# Nanobody design against a Rap1a immunity protein domain

The target is a Rap1a immunity protein domain-containing protein from Sphingomonadales.

Target sequence: MVRAGVLAALVAAVWAAPASAQSMRADIFLQKADALAAKGPLALLSGDMGKLKAEMRGSAEQLRAERLAAVKAGQKPVYCPPAQQGNLGVSEILDHFRSIPVAERSRMTTKDAFKRLMMKKYPCPA

Starting nanobody (both chains numbered sequentially): DVQLVESGGGLVQPGGSLRLSCAYSGSINISYAIDWYRQAPGKERELVAGITHLVGVPADSTNYADSVKGRFTISRDSAKNTVYLQMNSLKPEDTAVYYCNADLVIRGKFYIYWGQGTQVTVSS

Modelled complex:
Amino acid sequence: MVRAGVLAALVAAVWAAPASAQSMRADIFLQKADALAAKGPLALLSGDMGKLKAEMRGSAEQLRAERLAAVKAGQKPVYCPPAQQGNLGVSEILDHFRSIPVAERSRMTTKDAFKRLMMKKYPCPA
Amino acid sequence: DVQLVESGGGLVQPGGSLRLSCAYSGSINISYAIDWYRQAPGKERELVAGITHLVGVPADSTNYADSVKGRFTISRDSAKNTVYLQMNSLKPEDTAVYYCNADLVIRGKFYIYWGQGTQVTVSS
């Protein structure tokens, strides 16, 4: 008789399925951001604006979760933001991405690029 | 520095109405997009409605999530630097914290701000 084994296999397959919500490549993010900037105010009507905003929010949320998990485990976090973090400017983010060599951008995620910016902006005390 | 202030949340019975406001502190006539998002307990934040104003373009562009079409209306009052979300025929599933998010274009640069959120509760 088909049993909890079938449901367990389906649940296990669902749980074992890769988390395909991988962060966008940093070079693609920057390419799209530059294309939007070239549109001026018309960028506000672009669906790519929404996608890039979601990518930035997702990256920040993932980094926050990783930092909090490290602290809970008694490990040193990779960056130490103030308790009340101010707004991070869009031009500051994009200037940081531009400072990364092109070849390197193609081999890293947007999350990784944000991580470097956070480490630079909010270093932890020694 | 720009601040976004949401207001108008509260407790309402099913079928009732609320009007949310999102006011920004800028005084400059600029192009912007203001979106309302909501987040219910245990759920991801989702887009509800958005409005885009472009300097020199008379008509605003609006959009809505399918779940709110016909019940919610987004509008703006440029004289007050305020965007409104009129929420009619409210349902318990509309219960959430509602956030406004502003994308501003000032002198060719983009600025993105989030409001602090306002609670909307629909229960009998």

All structures and outcomes here are computed predictions, untested by experiment.

## Step 1: S31I

The binder's Ser31, in CDR1, grazes target Pro41 and Leu44. With isoleucine there, predicted affinity decreases sharply and no reliable pose emerges. A branched side chain may crowd the loop, though such light contacts hardly explain the loss.

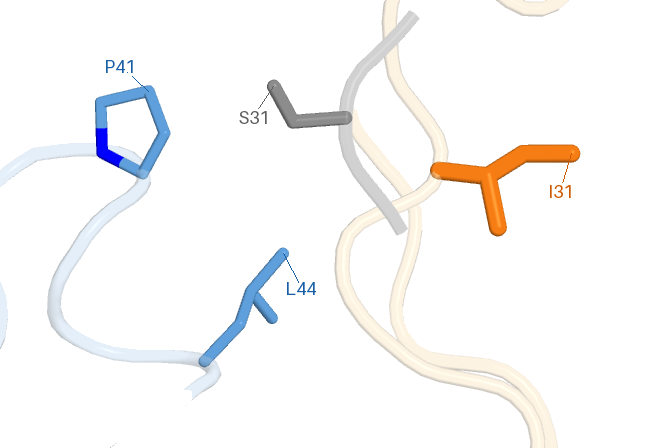
S31I overlaid on the earlier pose near target Pro41 and Leu44, with the old side chain gray, the new orange and target residues blue. These views use one predicted model apiece and draw its polar contacts as dashes; the text goes by what most predictions agree on, which may be fewer bonds.

## Step 2: D35Y, D103P and F110L

The binder's Asp35 (CDR1) and Asp103 (CDR3) form salt bridges with target Lys53, while its Phe110 (CDR3) rests against target Gly40, Ala43, Leu44 and Met49. The variant scores far below the current lead and cannot be placed confidently. Lost charge pairing, proline's backbone constraint or a smaller nonpolar contact could each contribute.

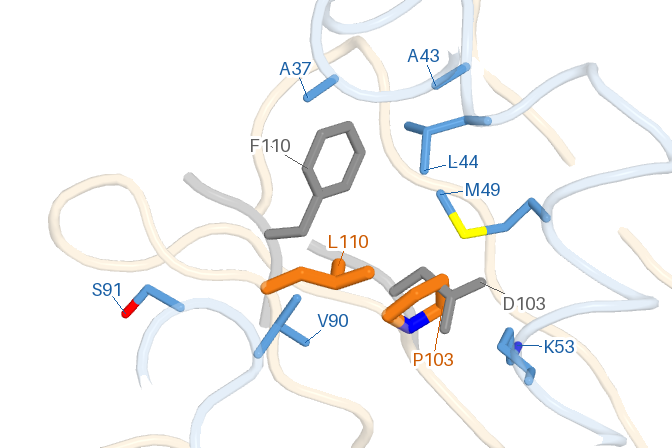
F110L and D103P overlaid on the earlier pose near target Leu44, Met49 and Lys53.

## Step 3: L54P

In CDR2, the binder's Leu54 covers target Pro41, Leu44 and Leu45. Computed binding goes down steeply with proline, and the pose becomes uncertain. Proline probably reaches less of this hydrophobic patch and may distort the loop.

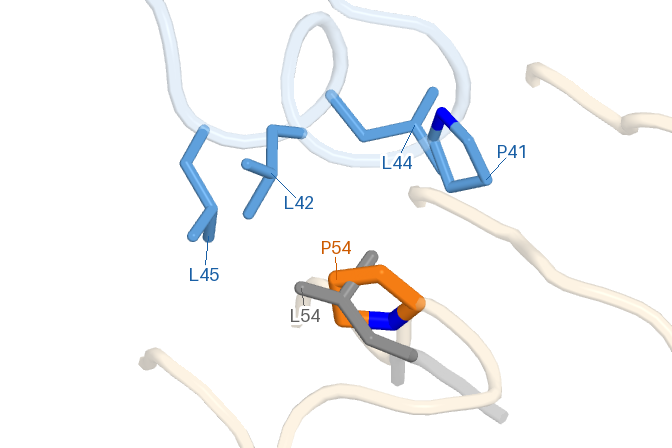
L54P overlaid on the earlier pose beside target Pro41, Leu44 and Leu45.

## Step 4: L54Y and F110K

These changes replace the binder residues on the target's Pro41–Leu45 patch and beside its Met49. The design ranks far worse, with no dependable pose. Both add polar groups against a nonpolar surface, a plausible cost that cannot be divided between them.

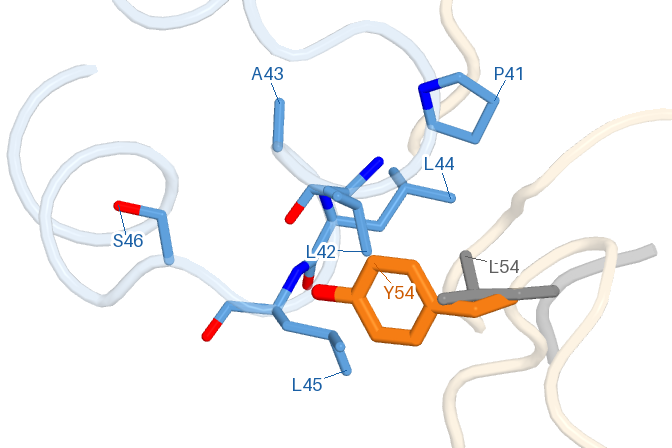
L54Y overlaid on the earlier pose near target Pro41, Leu44 and Leu45.

## Step 5: L54Y, F110Y and I112D

The same two binder positions become tyrosine, and CDR3's Ile112, which contacts target Val90, becomes aspartate. Predicted affinity decreases greatly and the binder's placement is unresolved. Burying hydroxyls or a carboxylate without partners would cost favorable contacts with water.

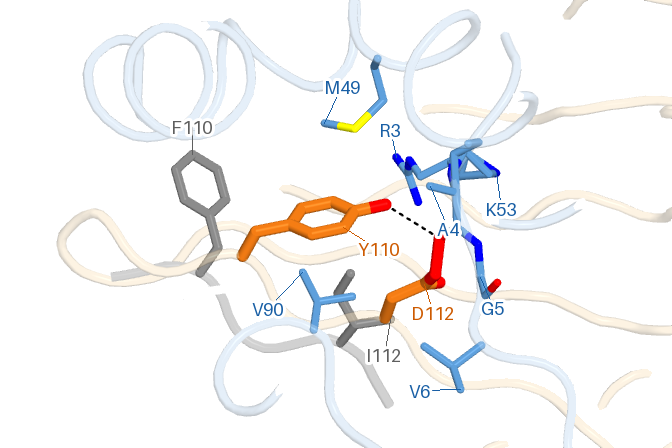
F110Y and I112D with target Met49, Lys53 and Val90.

## Step 6: N101F and I112D

The binder's Asn101, in CDR3, hydrogen-bonds to target Lys53, and its Ile112 meets target Val90. This pair scores far below the current lead, which remains the starting design. No trustworthy pose results. Phenylalanine cannot keep the hydrogen bond and aspartate suits valine poorly, so either may be responsible.

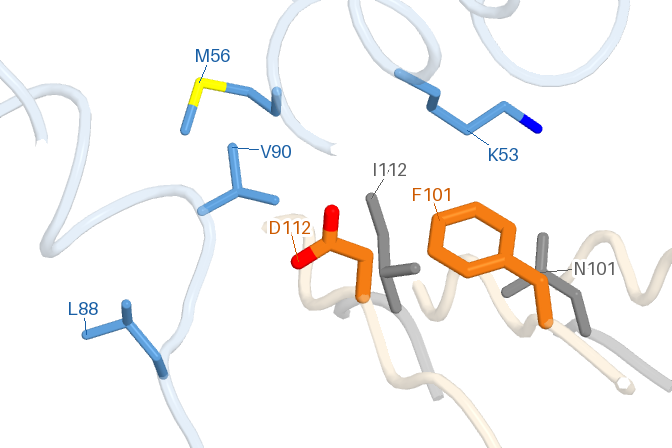
I112D and N101F near target Lys53, Met56 and Val90.

## Step 7: Y32W and I112W

Tryptophan replaces the binder's Tyr32 (CDR1), which brushes target Leu44, and its Ile112, beside target Val90. Computed binding goes up, and both changes enter the current lead.

The binder's Trp32 still only brushes Leu44, but its Trp112 reaches target Met49, Leu52, Lys53 and Met56 as well as Val90. Binder Phe110 trades target Leu44 for Leu36 and Ala37. The larger ring at 112 probably fills a hydrophobic hollow, although neither change is tested alone.

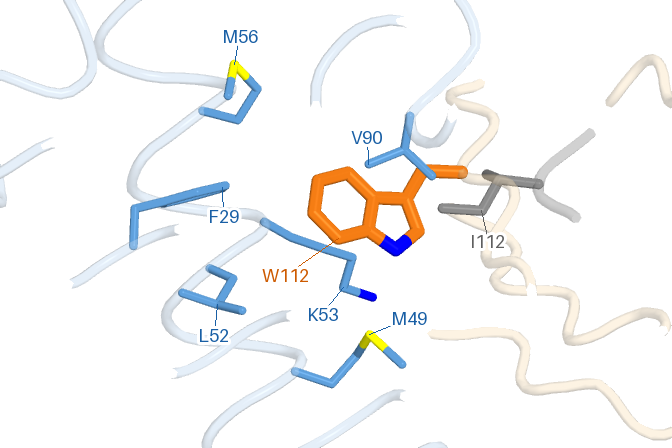
I112W among target Met49, Leu52, Lys53, Met56 and Val90.

## Step 8: T52L and H53L

In the binder's CDR2, Thr52 lies against target Leu45 and His53 skims target Leu44. The double leucine variant ranks worse and is dropped. Binder Leu52 touches both target leucines, while Leu53 makes no lasting contact. Elsewhere, binder Ala33, Leu54 and Trp114 lose target Leu44, Leu45 and Arg57 respectively, suggesting that the local gain unsettles the wider fit.

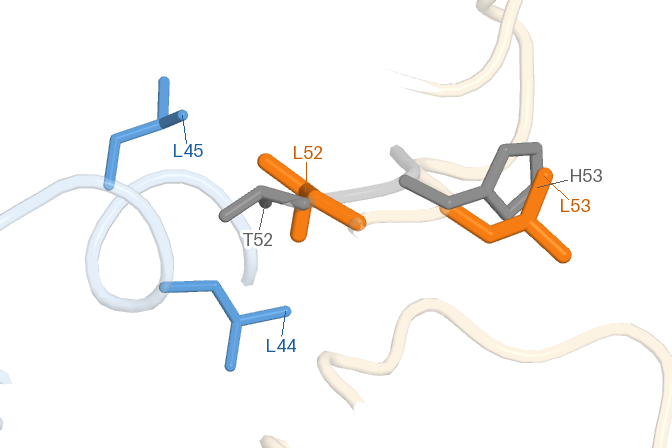
T52L and H53L beside target Leu44 and Leu45.

## Step 9: D35E, L54A and Y113N

The binder's Asp35 pairs with target Lys53, its Leu54 covers target Pro41 and Leu45, and its Tyr113 (CDR3) lightly meets target Asn87. Predicted affinity decreases markedly, without a credible pose. Alanine may leave the hydrophobic patch uncovered, but the other changes could matter too.

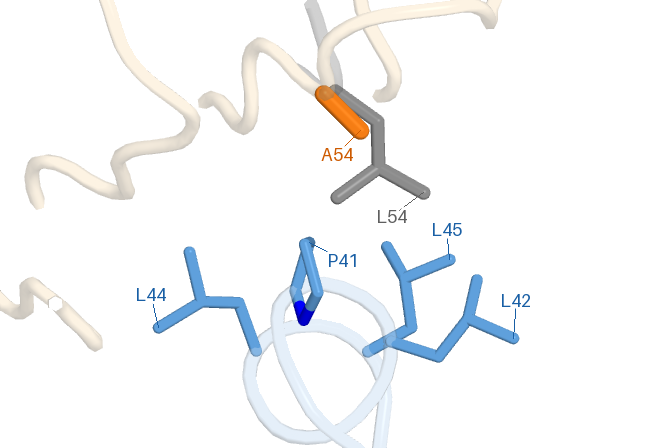
L54A near target Pro41, Leu44 and Leu45.

## Step 10: G108W

The binder's Gly108, in CDR3, just reaches target Ala37. With tryptophan, the design scores below the current lead. The ring settles against target Ala38 and Gly40, but that contact may not repay the loss of glycine's backbone freedom.

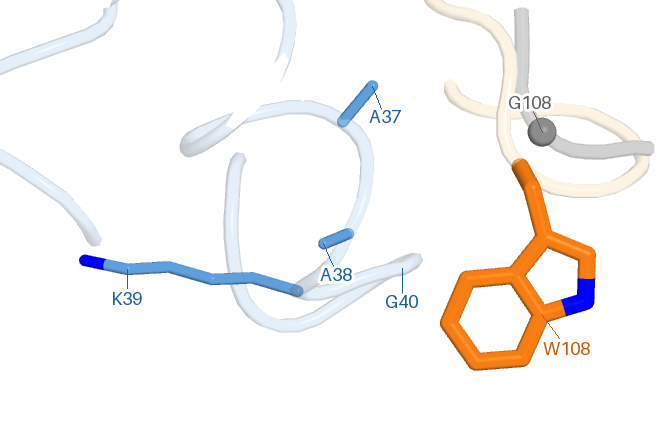
G108W beside target Ala37, Ala38 and Gly40.

## Step 11: I30T and L54F

The binder's Ile30 (CDR1) has no persistent target contact, while its Leu54 sits on target Pro41 and Leu45. Computed binding is essentially unchanged, and neither change is kept. Thr30 stays clear of the target and Phe54 holds leucine's partners, so this patch appears to accept either nonpolar side chain.

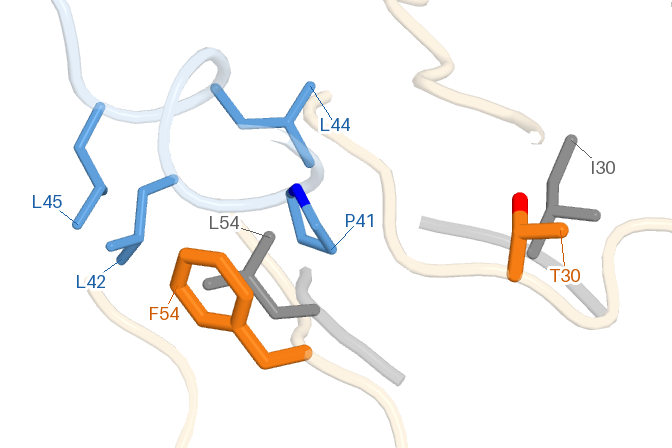
L54F and I30T, with target Pro41, Leu44 and Leu45.

## Step 12: D35I

This change removes the salt bridge between binder Asp35 and target Lys53. Predicted affinity increases, and Ile35 joins the current lead.

Isoleucine makes only slight contact with Lys53, but the binder's framework Trp114 now leans on that lysine, and its Arg45 loses a salt bridge to target Glu61. Since binder Asp103 still pairs with Lys53, a second carboxylate may have cost more to bury than it returned.

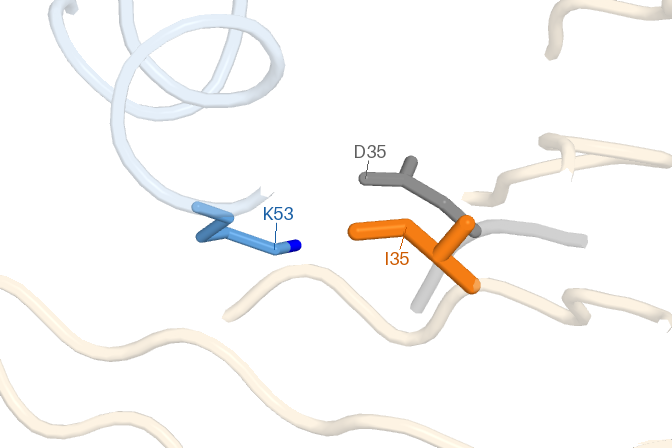
D35I beside target Lys53.

## Step 13: L54F and G108W

The binder's Leu54 now rests on target Pro41, and its Gly108 grazes target Ala37. The combination ranks far worse and adopts a different pose. Binder Phe54 scarcely reaches target Leu44, while Trp108 forms a backbone-to-backbone hydrogen bond with target Val90. Tryptophan is the likelier cause, having already ranked worse alone.

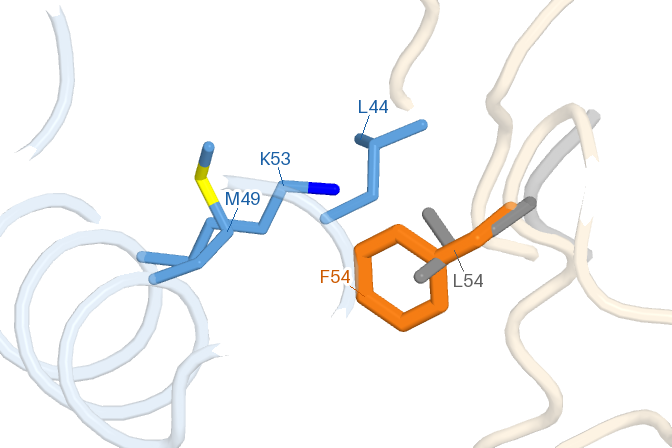
L54F near target Leu44, Met49 and Lys53, with the old binder overlaid on the new pose.

## Step 14: W32Y and L104I

The binder's Trp32 and Leu104 (CDR3) both lie at the edge of target Leu44. This variant scores about level with the current lead and is set aside. Both replacements remain peripheral, although binder Phe110 gains target Val90. Tryptophan at 32 therefore seems dispensable.

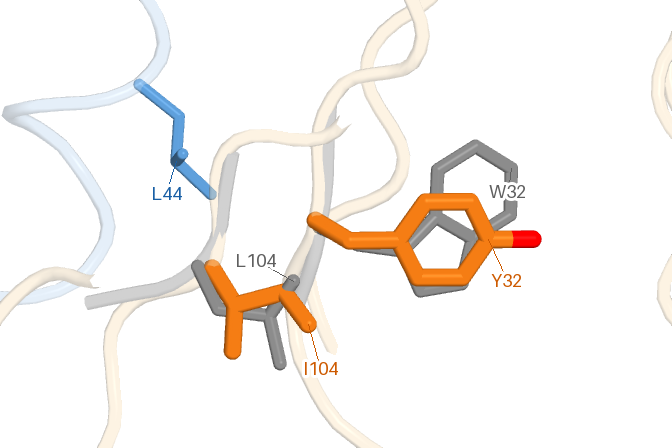
W32Y and L104I near target Leu44.

## Step 15: D103S, V105L and F110D

Within the binder's CDR3, Asp103 pairs with target Lys53, Val105 contacts target Gly40 and Leu44, and Phe110 contacts target Ala33, Leu36, Ala37 and Met49. Computed binding goes down drastically, leaving no convincing pose. Losing the salt bridge and placing a charge on a hydrophobic surface are both plausible causes, and the longer leucine may add crowding.

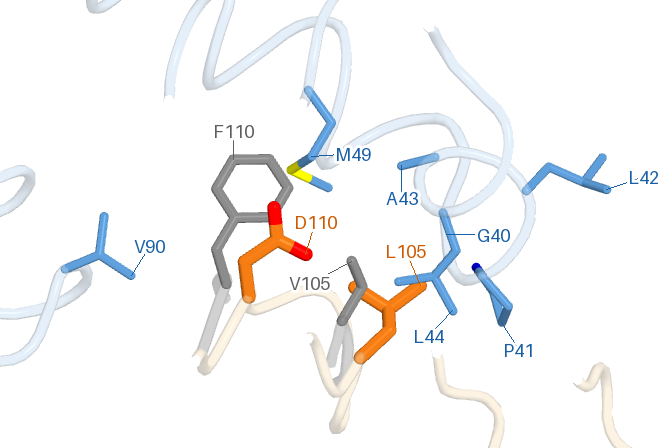
F110D and V105L overlaid on the earlier pose near target Gly40, Leu44 and Met49.

## Step 16: W32Y, L54F and Y111D

The binder's Trp32 brushes target Leu44, its Leu54 sits on target Pro41, and its Tyr111 (CDR3) skims target Val90. The design ranks better, and all three changes are kept.

Binder Tyr32 remains peripheral, Phe54 spans target Pro41 and Leu45, and Asp111 lies against target Val90 while hydrogen-bonding to its backbone. Binder Thr52, Asn101 and Asp103 gain packing with target Leu44, Lys53 and Met49 respectively. W32Y and L54F each appeared in neutral variants, which points to Asp111 engaging the target loop's backbone, without proving it.

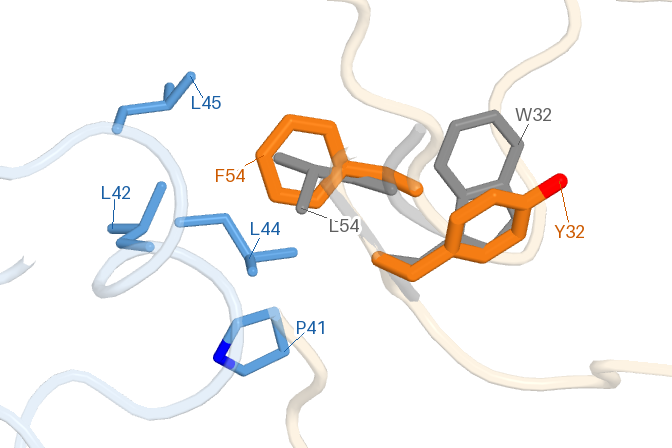
L54F and W32Y with target Pro41, Leu44 and Leu45.

## What the target wants from a binder

The best design carries D35I, L54F, Y111D and I112W. It ranks far better than the start, with a confidently predicted interface.

Final sequence: DVQLVESGGGLVQPGGSLRLSCAYSGSINISYAIIWYRQAPGKERELVAGITHFVGVPADSTNYADSVKGRFTISRDSAKNTVYLQMNSLKPEDTAVYYCNADLVIRGKFDWYWGQGTQVTVSS

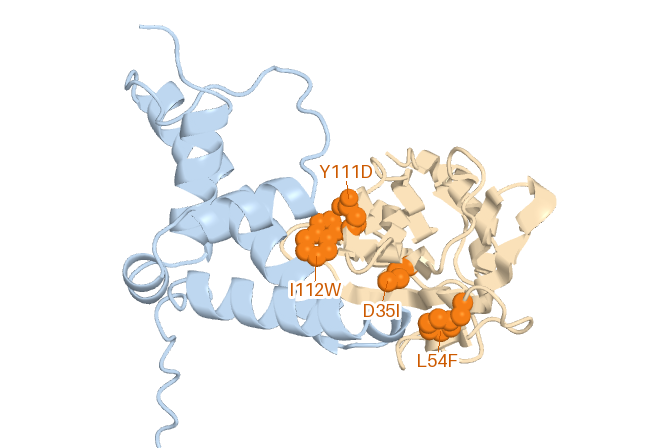
The final complex, with the target pale blue, the binder pale orange and side chains differing from the start as orange spheres.

The predictions favor nonpolar cover for the target's helices: leucine or phenylalanine at binder position 54 on Pro41 and Leu45, Thr52 and Val105 beside Leu44, Phe110 against Ala33, Leu36, Ala37 and Met49, and Trp112 among Met49, Leu52, Lys53 and Val90.

Polar groups are favored where they have partners. Binder Asp103 forms a salt bridge with target Lys53, binder Tyr37 and Asn101 hydrogen-bond to the same lysine, and binder Asp111 engages the backbone of target Val90. At binder position 35, isoleucine is preferred to aspartate.

In the binder, the predictions disfavor isoleucine at 31, proline at 54, tryptophan at 108 and paired leucines at 52 and 53. Charges at 110 or 112 and the removal of Asp103 also look unfavorable, though that evidence comes only from combined changes.